# Mutating an antibody Fv against a Brevundimonas DUF3126 family protein

The surface this antibody covers on its target, a DUF3126 family protein from Brevundimonas, includes strands bearing hydrophobic side chains, a polar loop between strands, and a stretch of loop near the N-terminus. All structures and outcomes here are computed predictions, so real binding may differ.

Target sequence: MRGASFPEPPMSLGSAANVQTMRPPVKDTDLKRIEAHLKRTFNTGGIIVKARPKQNDSAEVYVGDEFIGIVFEDEDEEGSFMFEMAILAEDLPA

Starting Fv: VH: QVQLVQSGAEVKKPGSSVKVSCKASGYAFKFHAMEWVRQAPGQGLEWMGIIDPFFGGTDYNQRFKGRVTITADESTSTAYMELSSLRSEDTAVYYCARFSSPPNEIEYLWGQGTLVTVSS VL: DIVMTQTPLSLSVTPGQPASISCRSSQSLLNSKGKNLLHWYLQKPGQSPQLLIYEASNRASGVPDRFSGSGSGTDFTLKISRVEAEDVGVYYCMQDLEFPDTFGQGTKLEIK

Backbone model:
């Protein structure tokens, strides 16, 4: 049977408010593991990896209260993550 | 200092389009979603849509029926909202806003607003 | 769309007296992580909205402790323990559990 007729998914009363980007979500269980890895890699307990309420395909990385970048799943290797940090020109020393 | 600065007020005729700009400074523009909200005179707030500048996704309030297009230009750290087929009820102040969620808090940064007046 | 209903729509308060604003949603605002995605904003005359309370009960940075939020699910309350002149403006509740984000109609607070 090529296609069991699927009922349409129920009209969700609570579709999560996440921007549609065609990217896999970052799971909450991955956030803690990524955070532990970054703390070890950078030898600091000051790193926090936090979920994004409206952008579930990435997580925010902080040092203390300072946002430093995002982590997201590597599109070429399932289960691996990329960390991207911006270094703004205005933040560079003269 | 983190800020959002919007383009100036506009007067438009019904049936035309308007494109409002929102220039960001003081933060990494591409990493944060940008939202657009409007407020008709003496009325409440109405969410229009959101863009993810990094991955390029958008979502719109369907009440606008495809009249809204939100874009971002990373090279200038500027988001845009274009509203087409303008009607008199589109007269409003248009705001851009950036959401962020630092540890133990949530922060919304708002632009100063752009008045768009639609009159014949 | 989630409908947000505020009461009252207008409030006139003697300085130093308390104020209370109700917000009711057409469906639960509780997300899968146990957070109520209900936020309160103040729009002072001539200004952009500013966040007061996020996730029902947390004060935003710099917000005086005379402001408090409570409630869960579909019923939420903003309280001002002692209204001051600087509190004048329009108060909005807002949900961002689902797109489109939706706002209450607003409650105009005036000093009498």

H: and L: mark the antibody's heavy and light chains, and residues without a prefix belong to the target. Numbering runs sequentially along each chain.

## H:phenylalanine 31 to proline, H:phenylalanine 55 to valine, H:serine 101 to asparagine, L:aspartate 96 to threonine

H:Phe31 lies against strand residues including Phe67, Ile70 and Met85, and H:Phe55 against Thr21, Arg23, Asp57 and Phe72. H:Ser101 makes backbone hydrogen bonds to Lys50 and Tyr62, while L:Asp96 forms a salt bridge with Lys54.

The predicted binding call for these mutations is a large loss. The variant cannot be placed reliably on the target. Removing aromatic packing and a charge pair together probably costs too much, though no single mutation can be blamed.

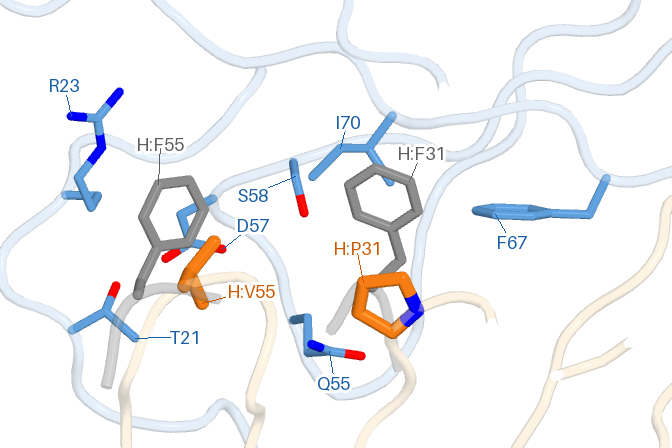
H:phenylalanine 31 to proline and H:phenylalanine 55 to valine, overlaid on the earlier pose near Arg23, Phe67 and Ile70, with old side chains gray, new ones orange and target residues blue. In every panel, a dashed line is a polar contact in that particular model; a bond that most other predictions lack is treated as absent in the text.

## H:proline 102 to glycine

In CDR-H3, H:Pro102 rests on Tyr62 and hydrogen bonds to Lys50 through its backbone. With glycine here, the complex is expected to form more readily.

The glycine backbone bonds to both Lys50 and Tyr62, and neighboring H:Pro103 gains contact with Asp65. Removing proline's ring may let the loop settle more comfortably. This mutation is carried forward.

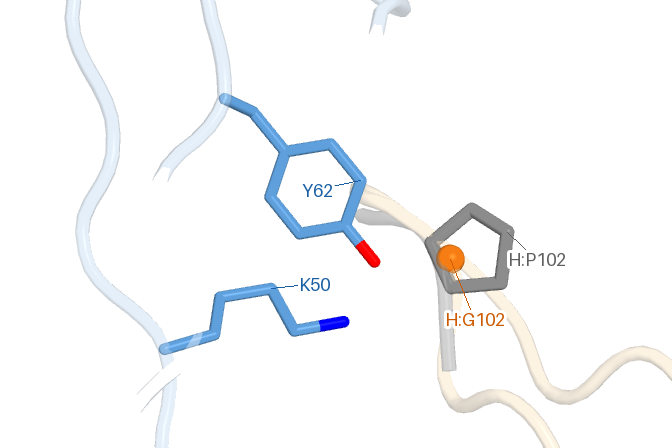
H:proline 102 to glycine, beside Lys50 and Tyr62.

## H:proline 103 to isoleucine

H:Pro103 now touches Tyr62 and Asp65, with a backbone hydrogen bond to Lys50. When isoleucine is introduced into the best design so far, predicted binding declines.

Isoleucine keeps the packing and also reaches Ile48, but the Lys50 bond disappears. In this setting, the added hydrophobic contact apparently does not repay that loss.

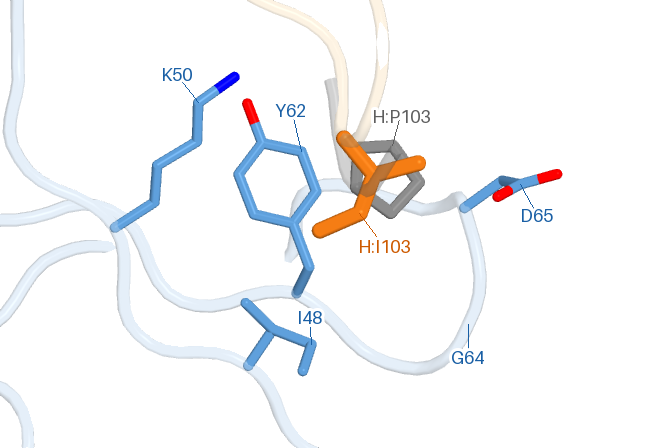
H:proline 103 to isoleucine, among Ile48, Lys50, Tyr62 and Asp65.

## H:glutamate 35 to isoleucine, H:isoleucine 50 to threonine

H:Glu35 forms a salt bridge with Lys54, and H:Ile50 sits against that lysine and Val19. With both mutations in place, modelled binding is far weaker than for the best design so far.

Neither new residue holds a steady contact, the antibody shifts, and H:Ala33 loses its hold on Gln55. The pair probably removes both charge compensation and packing around Lys54.

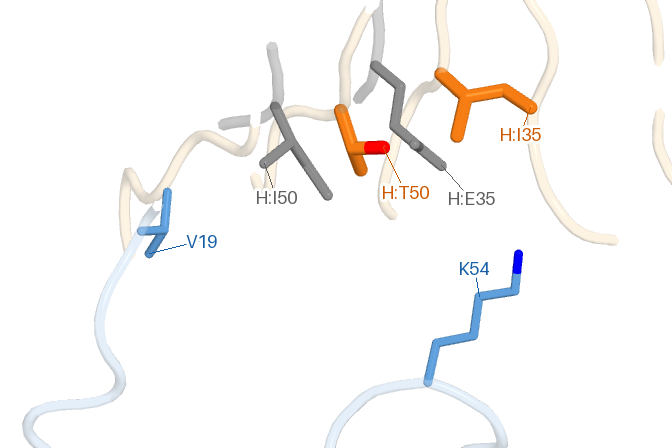
H:glutamate 35 to isoleucine and H:isoleucine 50 to threonine, with Val19 and Lys54.

## H:glycine 102 to glutamate

H:Gly102 uses its backbone to bond with Lys50 and Tyr62. The computed binding call for glutamate is a loss.

The Lys50 bond survives and H:Phe99 gains contact with Lys54, but the Tyr62 bond goes and the new acid finds no salt bridge. Since glycine also beats proline, small size or backbone freedom seems to matter here.

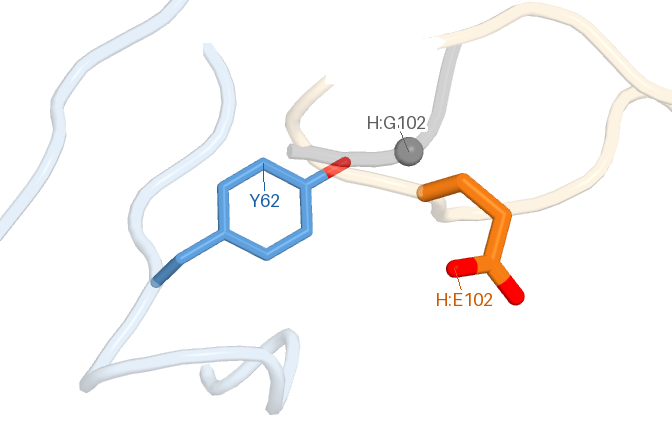
H:glycine 102 to glutamate, next to Tyr62.

## H:glycine 57 to histidine, H:glycine 102 to aspartate, L:aspartate 96 to methionine, L:glutamate 98 to histidine

H:Gly57 grazes Val19 through Thr21, H:Gly102 bonds to Lys50 and Tyr62, L:Asp96 pairs with Lys54, and L:Glu98 touches Ser15. If the binder takes these mutations, its complex is predicted to form much less readily.

No dependable binding geometry emerges. Losing the flexible glycine and an acidic partner of Lys54 are plausible causes, but their effects cannot be separated from those of the histidines.

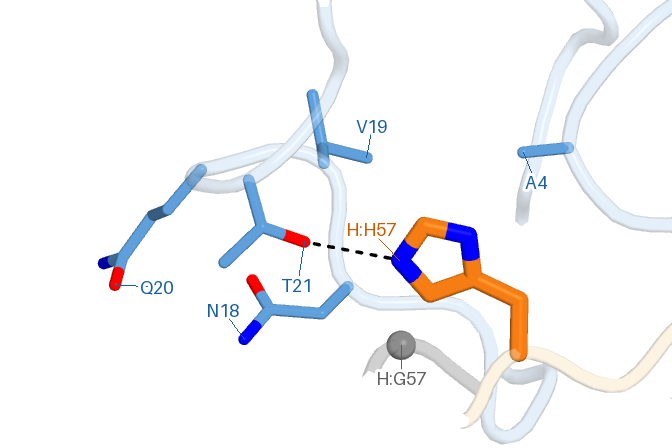
H:glycine 57 to histidine, near Val19, Gln20 and Thr21.

## H:glycine 57 to aspartate, H:asparagine 104 to histidine, L:aspartate 96 to glutamate, L:glutamate 98 to arginine

H:Gly57 skims the N-terminal loop, and H:Asn104 only brushes Lys50 and Asp65. L:Asp96 and L:Glu98 contact Lys54 and Ser15, respectively. When this set enters the best design so far, modelled binding declines.

H:Asp57 gains a hydrogen bond to Thr21 and a salt bridge to Arg23, but sits near the target's own Asp57. L:Glu96 keeps the Lys54 bridge, while H:His104 and L:Arg98 make only glancing contacts. Charge repulsion, together with lost contact between H:Ala33 and Gln55, may outweigh the gains.

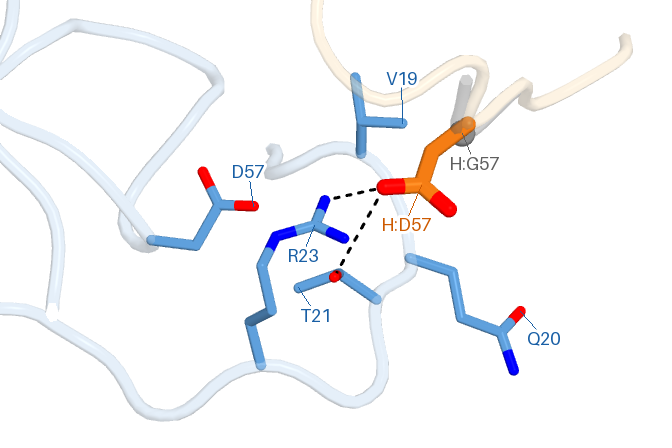
H:glycine 57 to aspartate, with the target's Thr21, Arg23 and Asp57.

## H:tyrosine 27 to arginine, H:phenylalanine 54 to tyrosine, H:proline 103 to leucine, L:phenylalanine 99 to tryptophan

H:Tyr27 just reaches Leu88, while H:Phe54 covers Ile70, Phe72 and Glu84. H:Pro103 meets Lys50, Tyr62 and Asp65, and L:Phe99 lies on Ala17 and Asn18. With these mutations, predicted binding is far weaker than for the best design so far.

The variant's placement is too uncertain to read contacts from. The enlarged aromatics might fit poorly, but the cause is unresolved.

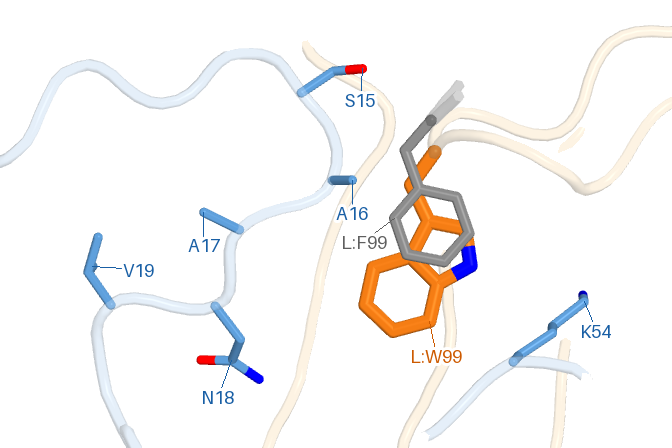
L:phenylalanine 99 to tryptophan, near Ala17, Asn18, Val19 and Lys54.

## H:phenylalanine 55 to tyrosine

This CDR-H2 ring nestles among Thr21, Arg23, Asp57 and Phe72. The predicted call for adding a hydroxyl to it is a large loss of binding.

Tyrosine touches and hydrogen bonds to Arg23 but gives up the other contacts, and H:Asp52 loses Thr21 and its bond to Gln55. Accommodating the hydroxyl probably pulls the ring out of its seat and disturbs the loop.

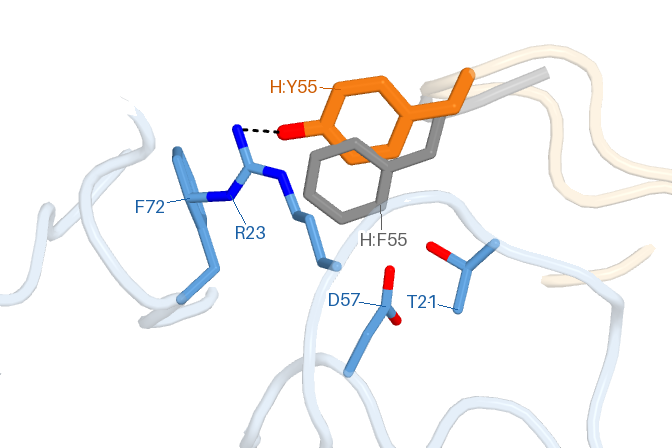
H:phenylalanine 55 to tyrosine, among Thr21, Arg23, Asp57 and Phe72.

## H:alanine 33 to leucine, L:serine 32 to aspartate

H:Ala33 in CDR-H1 touches Gln55 and bonds to it through the backbone, whereas L:Ser32 in CDR-L1 has no lasting target contact. With both mutations, the complex is expected to form more readily.

Leucine spans Val19, Lys54 and Gln55, and H:Phe99 gains contact with Lys54, although the backbone bond and some packing by H:Glu35, H:Asp52 and H:Asp59 are lost. L:Asp32 stays unengaged, so leucine filling space is the likelier explanation, though it is not tested alone. Both mutations are carried forward.

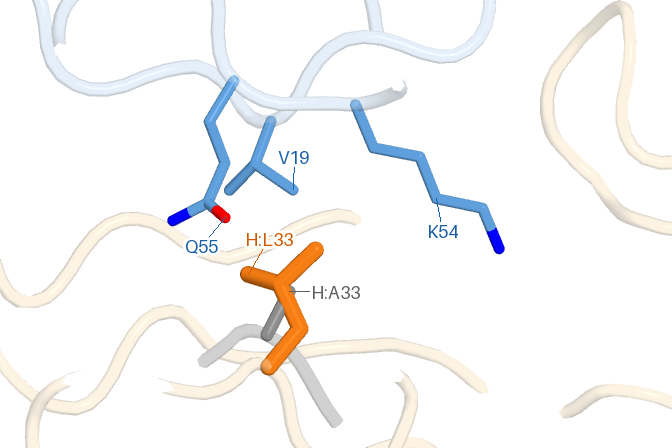
H:alanine 33 to leucine, with Val19, Lys54 and Gln55.

## H:proline 103 to isoleucine, H:asparagine 104 to aspartate, L:glutamate 98 to glutamine, L:aspartate 101 to glutamate

H:Pro103 still bonds to Lys50 and touches Tyr62 and Asp65, while H:Asn104 grazes Lys50. L:Glu98 rests on Gly14 and Ser15, and L:Asp101, initially paired with Lys54, now hardly reaches it. When these mutations join the best design so far, predicted binding improves.

The longer L:Glu101 restores the salt bridge. H:Ile103 contacts Ile48 and Tyr62, this time keeping the backbone bond to Lys50, while H:Asp104 and L:Gln98 make little or no contact. Isoleucine alone was unfavorable earlier, so either its new surroundings suit it better or the other mutations compensate. All four are carried forward.

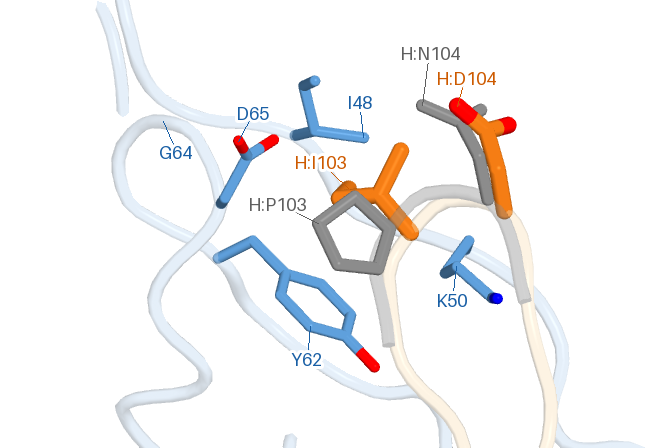
H:proline 103 to isoleucine and H:asparagine 104 to aspartate, near Ile48, Lys50 and Tyr62.

## H:aspartate 52 to phenylalanine, L:phenylalanine 99 to tyrosine

H:Asp52 hydrogen bonds to Gln55 despite lying near the like-charged Asp57. L:Phe99 covers Ala17, Asn18 and Val19. With this pair in place, computed binding is far weaker than for the best design so far.

L:Tyr99 keeps the same neighbors, while H:Phe52 presses against Gln55 and Asp57 without the hydrogen bond. That bond may be worth more than relief from repulsion, though the tyrosine could also contribute.

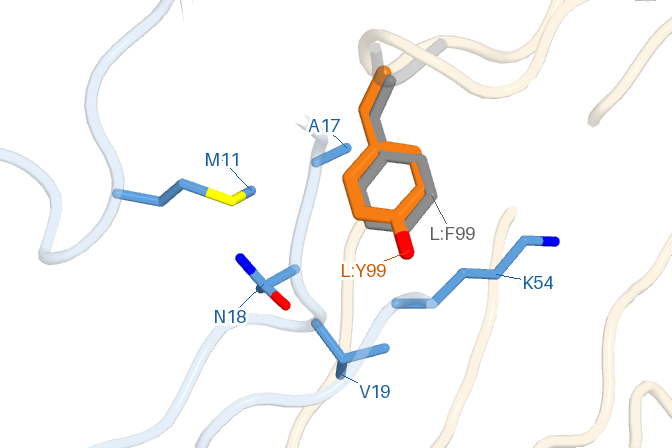
L:phenylalanine 99 to tyrosine, beside Ala17, Asn18 and Val19.

## L:aspartate 32 to threonine

L:Asp32 has no stable partner on the target. The predicted binding call for threonine is essentially no change.

Threonine finds no partner either, suggesting that the charge here matters little and supporting H:Leu33 as the source of the earlier gain. Aspartate stays.

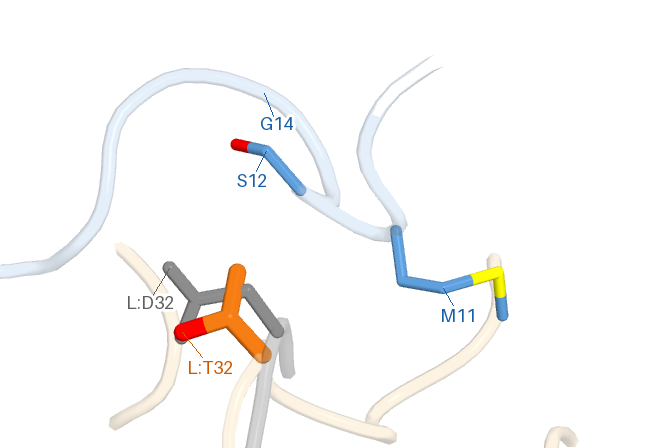
L:aspartate 32 to threonine, with Met11, Ser12 and Gly14.

## H:glutamate 35 to arginine

H:Glu35 pairs with the positive charge of Lys54. If it becomes arginine, the complex is predicted to form much less readily.

The salt bridge gives way to neighboring positive charges, and H:Tyr108 loses its hydrogen bond to Lys54. New contacts from L:Asp96 and L:Leu97 apparently cannot compensate. As with isoleucine at this position, the result suggests that the lysine needs its acid.

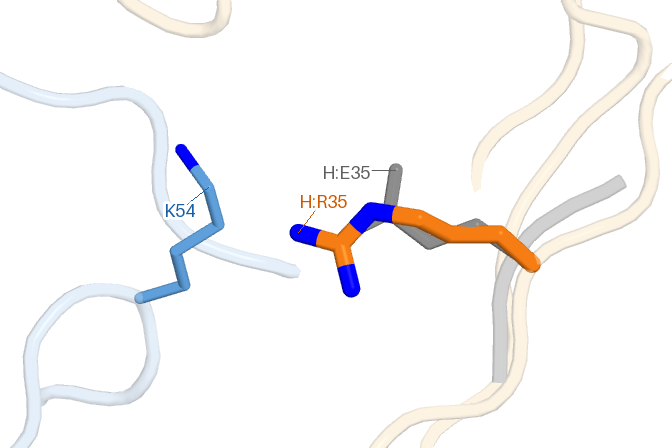
H:glutamate 35 to arginine, beside Lys54.

## H:tyrosine 27 to methionine, H:aspartate 52 to isoleucine

H:Tyr27 lightly brushes Leu88, and H:Asp52 bonds to Gln55. With both replaced, modelled binding is far weaker than for the best design so far.

Methionine remains peripheral. H:Ile52 touches Val19 and Gln55 without the hydrogen bond, and H:Leu33 loses Val19. Both hydrophobic replacements of H:Asp52 thus point toward a need for a small polar residue, although neither is tested alone.

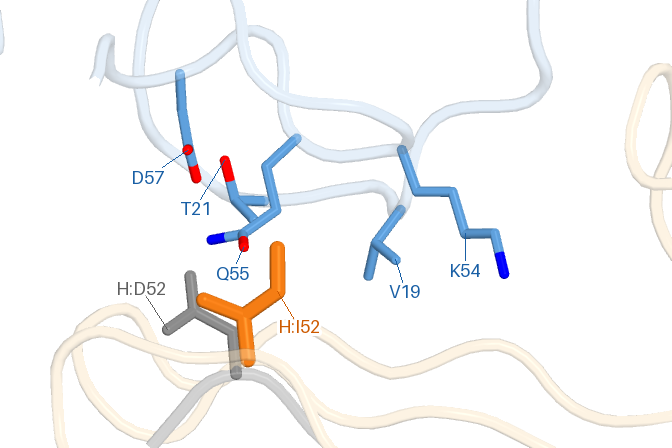
H:aspartate 52 to isoleucine, near Val19, Gln55 and Asp57.

## The resulting design and what the target wants

The best design overall carries H:Leu33, H:Gly102, H:Ile103, H:Asp104, L:Asp32, L:Gln98 and L:Glu101. It is predicted to bind far better than the starting Fv, with a confidently modelled interface.

Final Fv: VH: QVQLVQSGAEVKKPGSSVKVSCKASGYAFKFHLMEWVRQAPGQGLEWMGIIDPFFGGTDYNQRFKGRVTITADESTSTAYMELSSLRSEDTAVYYCARFSSGIDEIEYLWGQGTLVTVSS VL: DIVMTQTPLSLSVTPGQPASISCRSSQSLLNDKGKNLLHWYLQKPGQSPQLLIYEASNRASGVPDRFSGSGSGTDFTLKISRVEAEDVGVYYCMQDLQFPETFGQGTKLEIK

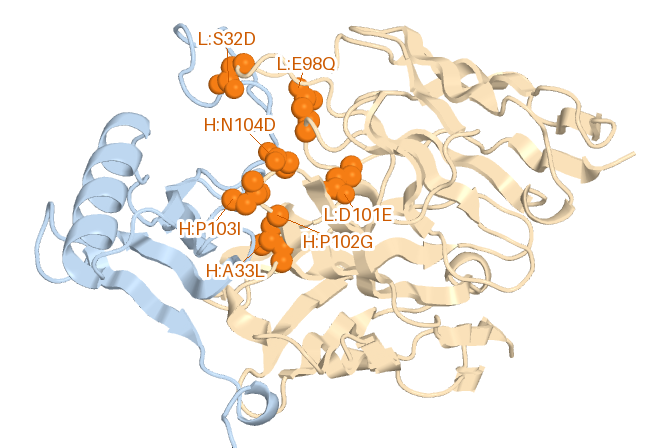
The whole final complex, with the target pale blue, the binder pale orange and side chains that differ from the start as orange spheres.

The predictions favor surrounding Lys54 with acids at H:35, L:96 and L:101, supported by a hydrogen bond from H:Tyr108 and packing from H:Leu33 and H:Phe99. They favor keeping phenylalanines at H:31, H:54 and H:55 over the strand surface around Phe67, Ile70 and Phe72, and a small hydrogen-bonding residue at H:52 for Gln55. In CDR-H3 they prefer glycine at H:102, and accept isoleucine at H:103 in a setting where the backbone still bonds to Lys50. L:32 appears tolerant.

They argue against positive charge beside Lys54, a hydroxyl on H:Phe55 and, less directly, hydrophobic replacements for H:Asp52. On this surface, a new contact is worth judging by the existing ones it displaces.